Fitting a Minibinder to an Enterococcus Glucose-Subfamily IIA Protein

A site that mixes oily and charged side chains poses a double problem: a binder must cover the nonpolar surface while leaving the polar groups with partners or access to water. The target here, the IIA component of a glucose-subfamily phosphotransferase system from Enterococcus, offered such a site, with methionines, phenylalanines and prolines alongside acids and lysines. Every structure and binding outcome below was computed, not measured.

Target sequence: MFHFFKKKNIEIYSPVKGEVIELAEVNDPVFSQKMMGEGFAVIPSDSIVYSPVAGTIKSIFPTNHAISIHSSHGLDVLLHVGIDTVTLKGKGLYPKVTVGQKVAIDDELLTMDVQYLKEQEKENTIIVVFPEVKDKSYSIFTGFKEPGEKVMAIQ

Starting binder, 68 residues: SEEERRRRRERALEELREALEELRRLLPGEDLSEVIIRVAQIPDEPVSPENLEEAVEFLQDIIAELRQ

The two are predicted to dock like this:
Amino acid sequence: MFHFFKKKNIEIYSPVKGEVIELAEVNDPVFSQKMMGEGFAVIPSDSIVYSPVAGTIKSIFPTNHAISIHSSHGLDVLLHVGIDTVTLKGKGLYPKVTVGQKVAIDDELLTMDVQYLKEQEKENTIIVVFPEVKDKSYSIFTGFKEPGEKVMAIQ
Amino acid sequence: SEEERRRRRERALEELREALEELRRLLPGEDLSEVIIRVAQIPDEPVSPENLEEAVEFLQDIIAELRQ
């Protein structure tokens, strides 16, 4: 019975203070051509990254540059920190969560050493994608956002 | 040359897209999140065809195993 009413919009929130942009504007064609799924990005103006969804931490990559979350709505979410930041081998990226931890949209996932990233000439763009969201309607609300403001609605 | 690297990169991007599409064809309805997330781990310098080619090889190995 209850599953017949699964047509509510799934709301996704900005993980960081900054300028929300469409994936097409990301300086990485793997993301900008949506090969990793639909989503959005944020050009951050702060160093603290929060969860864009309520859910459970599914993985934290050994280099700390990406965290996957199994959302409470059943969608997997990949949060990718920066462009080509895997080469930093975890330096400058500091997770605040562990695999299996339940998170809410106001929970911190990681912090960035923004000065170090800048010294290493890495863009610190935060990219949020949904690998299995291909045939669903969605809206993106671009512009400057605080953490926890709605950025994306998936139908 | 720079032009050769640019064209090599463009070819690798197209091959990556095609490999992902073929994988979805071979595994219809399967949740490919973990495979896609694994591709995102490969270093992705925007101008580096070698890293894109590594991602393509990863997917092609999976595709080859599925076709056996």

The binder met the target mainly through its first two helices. Each step made one or more replacements in the baseline, the best design so far, and was compared with it.

Step 1 replaced E with D at position 34, in the second helix, where the glutamate formed a salt bridge with target K58. The variant was predicted to bind better and became the baseline. D34 kept the bridge despite lying near the like charge of target D76. The shorter side chain may have held the pairing with less loss of flexibility.

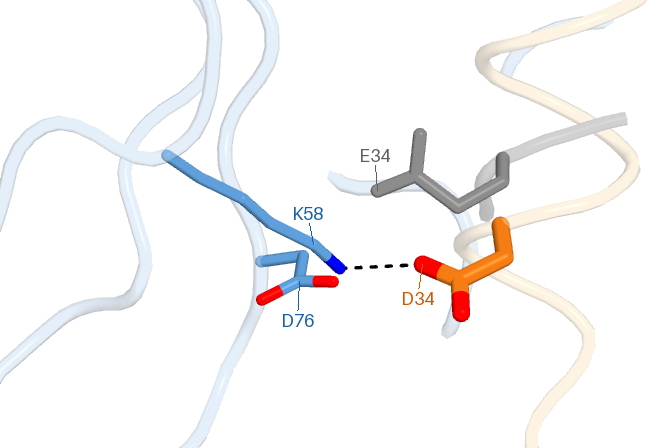
E to D at position 34 beside target K58 and D76, with the old side chain gray, the new one orange and target residues blue. The close-ups each come from a single predicted structure, whose polar contacts are dashed; the discussion ignores those that don't recur across predictions.

Step 2 changed A to L at position 40, also in the second helix, where alanine only grazed target M36, F61 and L78. With leucine there, predicted affinity fell sharply. No reliable bound arrangement emerged, so crowding by the larger side chain was only a possible cause.

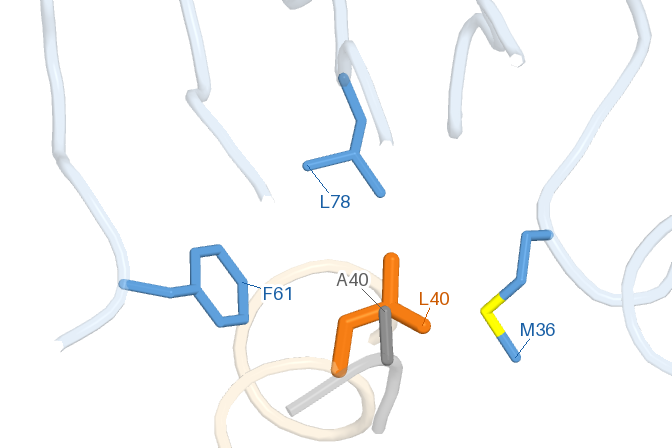
A to L at position 40, with target M36, F61 and L78.

Step 3 combined L to F at position 16, R to K at position 24 and Q to E at position 41. In the first helix, L16 lay against target M35, while R24 hydrogen-bonded to the backbone of target P131 and paired with E132. Q41 rested on target F61. Per the model, the set probably impaired recognition severely. The complex could not be placed with confidence, and no single replacement could be blamed.

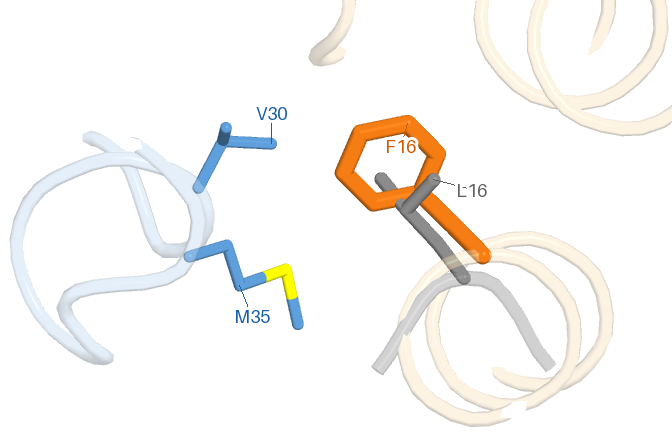
L to F at position 16, with target V30 and M35.

Step 4 joined E to R at position 4, A to L at position 40 and V to G at position 47. E4 had no lasting contact, A40 skimmed the same nonpolar patch as before, and V47, in a loop, touched target P29. The set amounted to a large predicted downgrade, again without a dependable binding geometry. Glycine removed a contacting side chain, but the leucine alone had already done comparable harm.

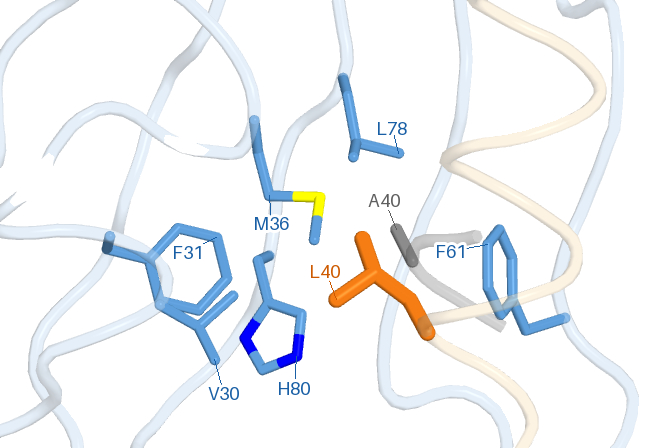
A to L at position 40, with target V30, F31, M36, F61, L78 and H80.

Step 5 changed L to V at position 32, early in the second helix, where the backbone hydrogen-bonded to target E132. This appeared to improve modelled binding, and V32 joined D34 in the baseline. The valine made no steady contact itself, but binder S33 regained a hydrogen bond to target D76 and settled against E132. Binder D31 left the like charge of E132, while R24 lost its salt bridge to it. A small repositioning that eased repulsion may have explained the gain.

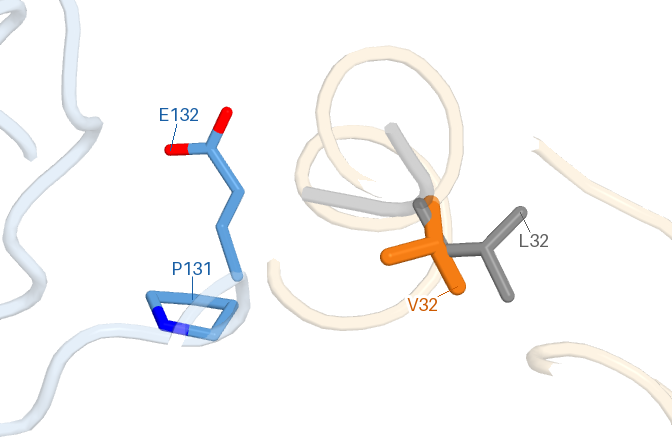
L to V at position 32, with target P131 and E132.

Step 6 made A to L at position 40, V to L at position 47 and E to A at position 57. A40 now touched target F61, V47 touched P29, and E57, in the third helix, had no steady partner. The variant was predicted to bind worse. L47 kept its contact, A57 made none, and L40 reached target F31, M36, F61 and L78, but binder I37 lost target S68. The added bulk may have displaced the helix.

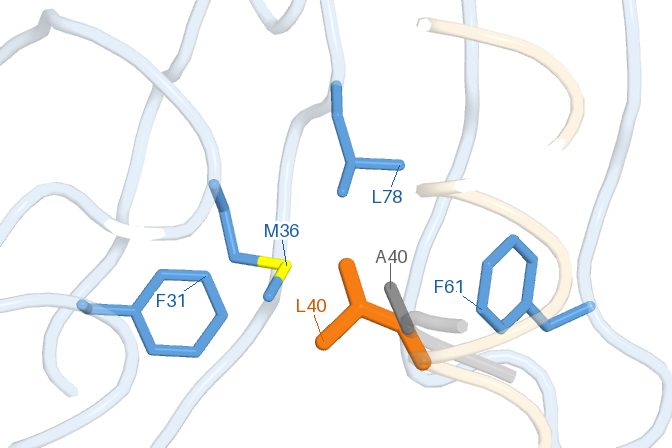
A to L at position 40, with target F31, M36, F61 and L78.

Step 7 combined R to G at position 17, Q to E at position 41 and V to L at position 47. The old residues brushed target M35, lay on F61 and lay on P29, respectively. With all three replacements, expected affinity held about steady, and the baseline was retained. The contacts were unchanged, suggesting some tolerance at these positions.

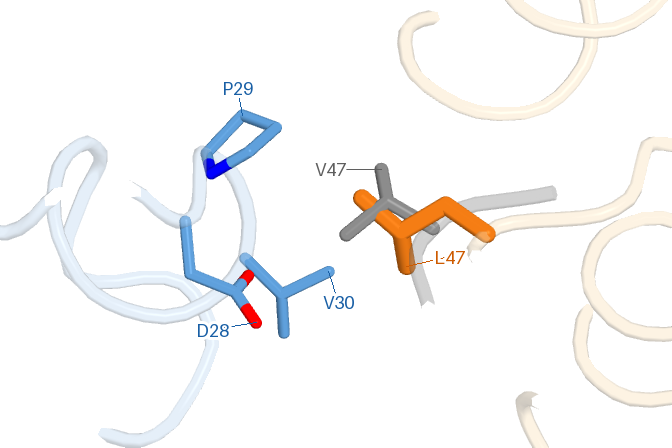
V to L at position 47, with target D28, P29 and V30.

Step 8 tried A to L at position 40 alone, on the baseline carrying V32, where the alanine touched target F61. Per the model, this probably impaired recognition. L40 again met target F31, M36, F61 and L78, and binder I37 again lost S68, so the leucine sufficed to produce the shift seen in step 6. Touching more nonpolar residues evidently did not guarantee a better fit.

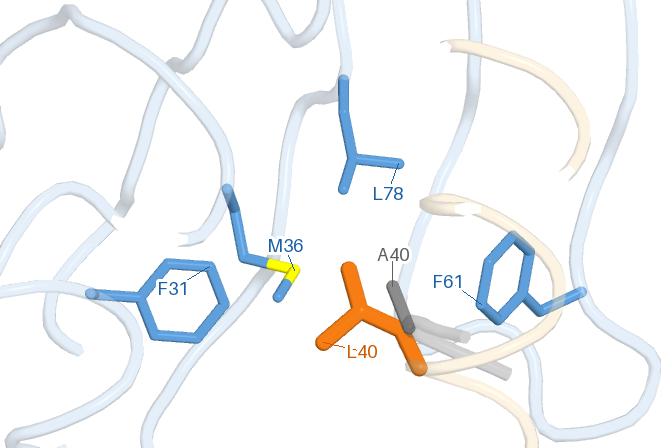
A to L at position 40, with target F31, M36, F61 and L78.

Step 9 made L to F at position 20, R to Q at position 24 and Q to K at position 41. L20 lay on target M35, R24 bonded to the P131 backbone and leaned on K134, and Q41 touched F61. This was a steep downgrade in predicted binding, with no trustworthy complex to inspect. Like step 3, it enlarged a leucine facing M35 and removed the arginine, leaving the causes entangled.

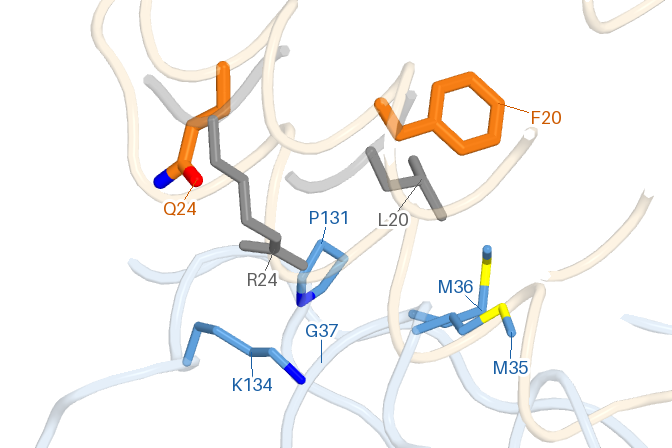
R to Q at position 24 and L to F at position 20, overlaid on the baseline's pose, with target M35, M36, G37, P131 and K134.

Step 10 changed R to Q at position 38, a second-helix site with no steady target contact. It appeared to have essentially no effect on computed binding and was not kept. Q38 also stayed clear of the target, which probably made the lost charge unimportant.

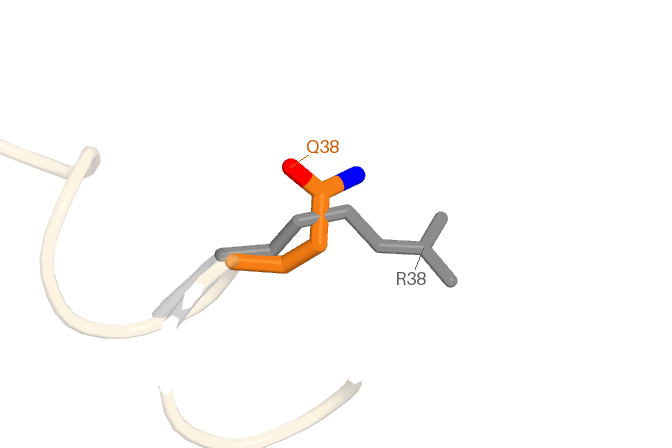
R to Q at position 38, with no target residue near enough to draw.

Step 11 changed I to V at position 37, which sat against target F61 and S68. The variant was predicted to bind worse. V37 kept both partners and binder E45 gained a hydrogen bond to target H80, but binder S33 lost contact with P131. With one carbon fewer, valine probably filled the space less snugly.

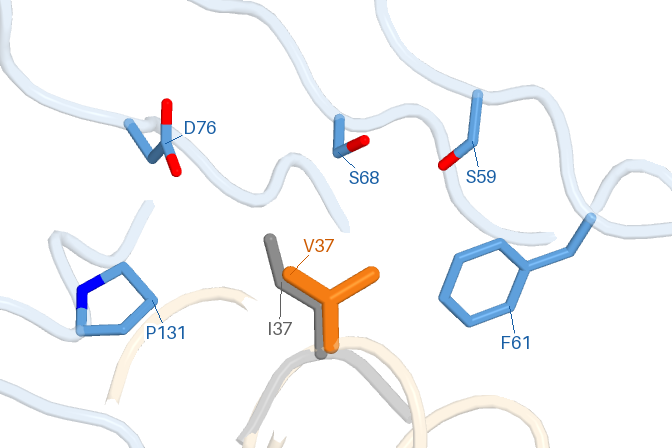
I to V at position 37, with target S59, F61, S68, D76 and P131.

Step 12 changed L to D at position 13, where the first helix covered target P29. With aspartate there, expected affinity dropped steeply. D13 merely grazed target M35, and binder V47 also lost P29, although E45 picked up target T87. A carboxylate prefers water to a proline ring, so the replacement probably undid this nonpolar corner.

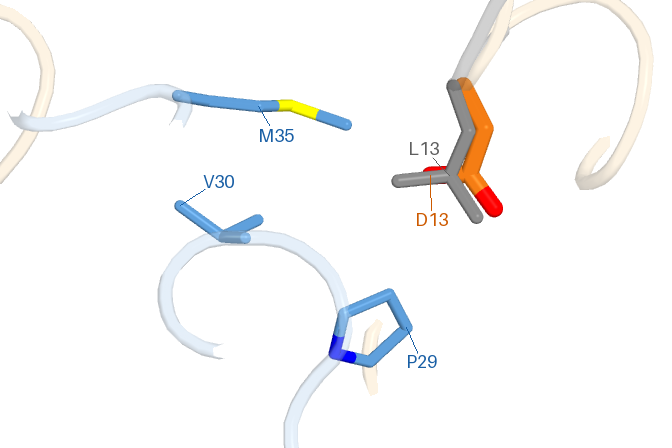
L to D at position 13, with target P29, V30 and M35.

Step 13 changed A to I at position 40, where alanine touched target F61. Per the model, recognition probably suffered. I40 reached target F31, M36, F61 and L78, as leucine had, suggesting that this baseline accommodated extra bulk poorly whichever way it branched.

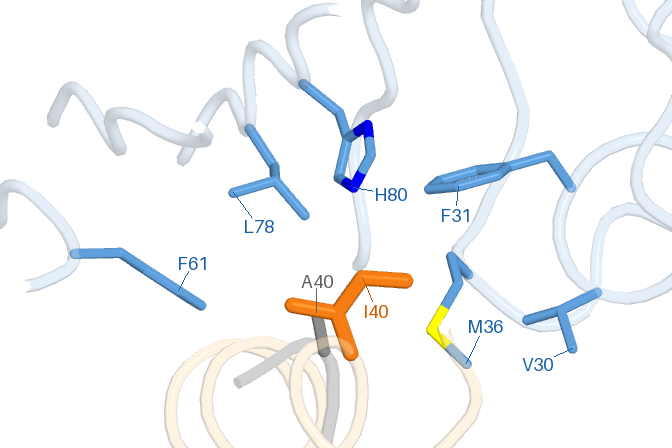
A to I at position 40, with target V30, F31, M36, F61, L78 and H80.

Step 14 combined E to D at position 30, I to T at position 36 and L to Y at position 52. E30 skimmed target E132, I36 lay against M36 and P131, and L52, in the third helix, grazed V30. The set was a major downgrade in modelled binding. D30 formed a backbone hydrogen bond to E132 but brought like charges together, T36 kept its partners, and Y52 settled on V30. Binder V39 and P43 gained contacts, while I37, A40 and V47 lost some. Repulsion and a polar threonine on nonpolar surface were both plausible costs.

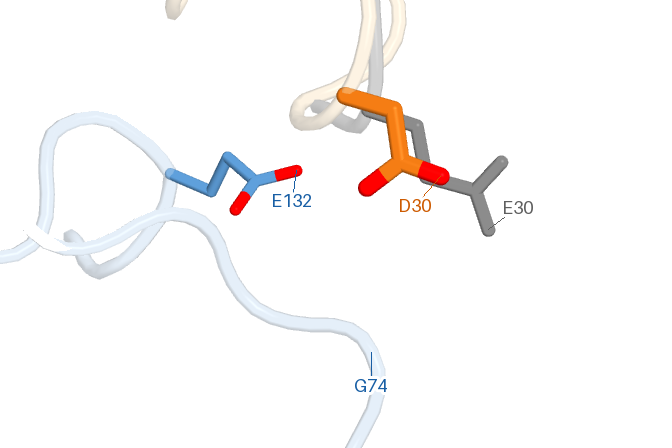
E to D at position 30, with target G74 and E132.

Step 15 changed R to E at position 24 alone, where arginine bonded to the target P131 backbone and lay along K134. This appeared to impair predicted binding greatly, leaving no credible complex. Glutamate cannot donate a hydrogen bond to a backbone carbonyl, and its charge may have been repelled by target E132.

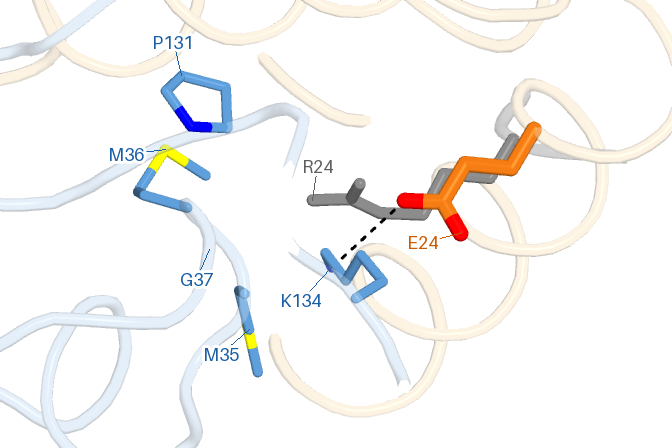
R to E at position 24, with target M35, M36, G37, P131 and K134.

Step 16 made R to Y at position 24, I to M at position 36 and A to L at position 40. R24 engaged target P131 and K134, I36 touched M36 and P131, and A40 touched F61. The variant was predicted to bind far worse. Yet the tyrosine and methionine preserved their predecessors' contacts, and L40 reached target F31, M36, F61, L78 and H80. The contacts did not explain the size of the loss.

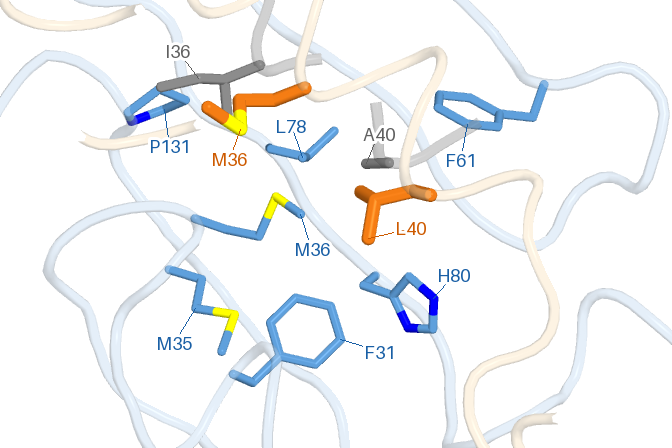
A to L at position 40 and I to M at position 36, with target F31, M35, M36, F61, L78, H80 and P131.

Step 17 combined A to L at position 40, E to Q at position 45 and P to G at position 46. A40 touched target F61, while E45, ending the second helix, and P46, in the following loop, just brushed target T87 and D84, respectively. With this set, predicted affinity rose, and all three replacements were kept. L40 now met only target F31 and M36, Q45 lay on V86, and G46 made no steady contact. Binder P43 gained target V30, D44 hydrogen-bonded to H65, and I37 exchanged S68 for P131. A more flexible loop and one fewer negative charge may have let the helix seat leucine differently, although neither change was tested alone.

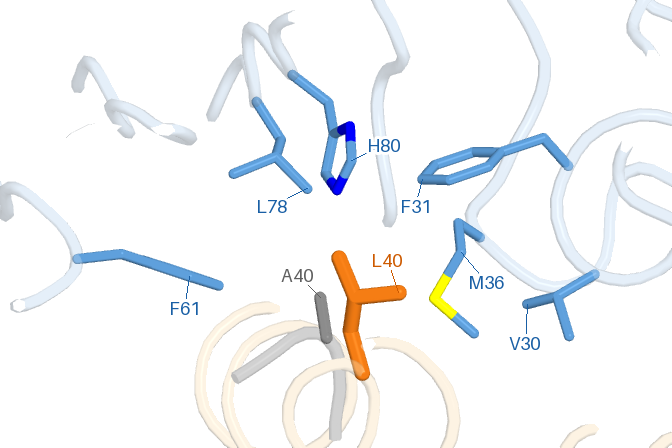
A to L at position 40, with target V30, F31, M36, F61, L78 and H80.

That variant was the best overall. Carrying V32, D34, L40, Q45 and G46, it had a confidently modelled interface and was predicted to bind far better than the starting design.

Final binder: SEEERRRRRERALEELREALEELRRLLPGEDVSDVIIRVLQIPDQGVSPENLEEAVEFLQDIIAELRQ

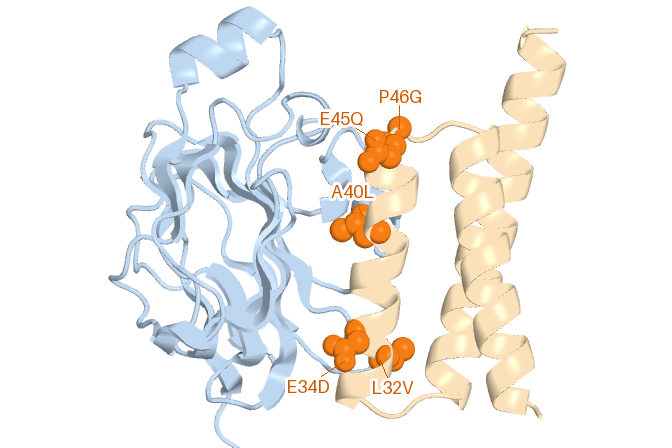
The whole final complex, with the target pale blue, the binder pale orange and side chains that differ from the start as orange spheres.

The predictions favored nonpolar binder side chains over the target's oily surface: L13, L16 and L20 against M35, L13 and V47 against P29, I36 against M36 and P131, and I37 against F61 and P131. Around these they favored specific polar partners, with binder R24 bonding to the backbone of target M35 and P131, S33 to D76, D34 to K58, and D44 to H65 and H80. Valine was preferred to leucine at position 32, while positions 17, 38 and 41 seemed more forgiving.

The predictions disfavored an acid at position 13 or 24 and a smaller side chain at 37, and every variant lacking R24 fared badly, though most carried other replacements. Bulk at position 40 was favored only as leucine accompanied by Q45 and G46, so the space beside target F31 and M36 seemed worth filling only when the neighboring helix end and loop changed with it.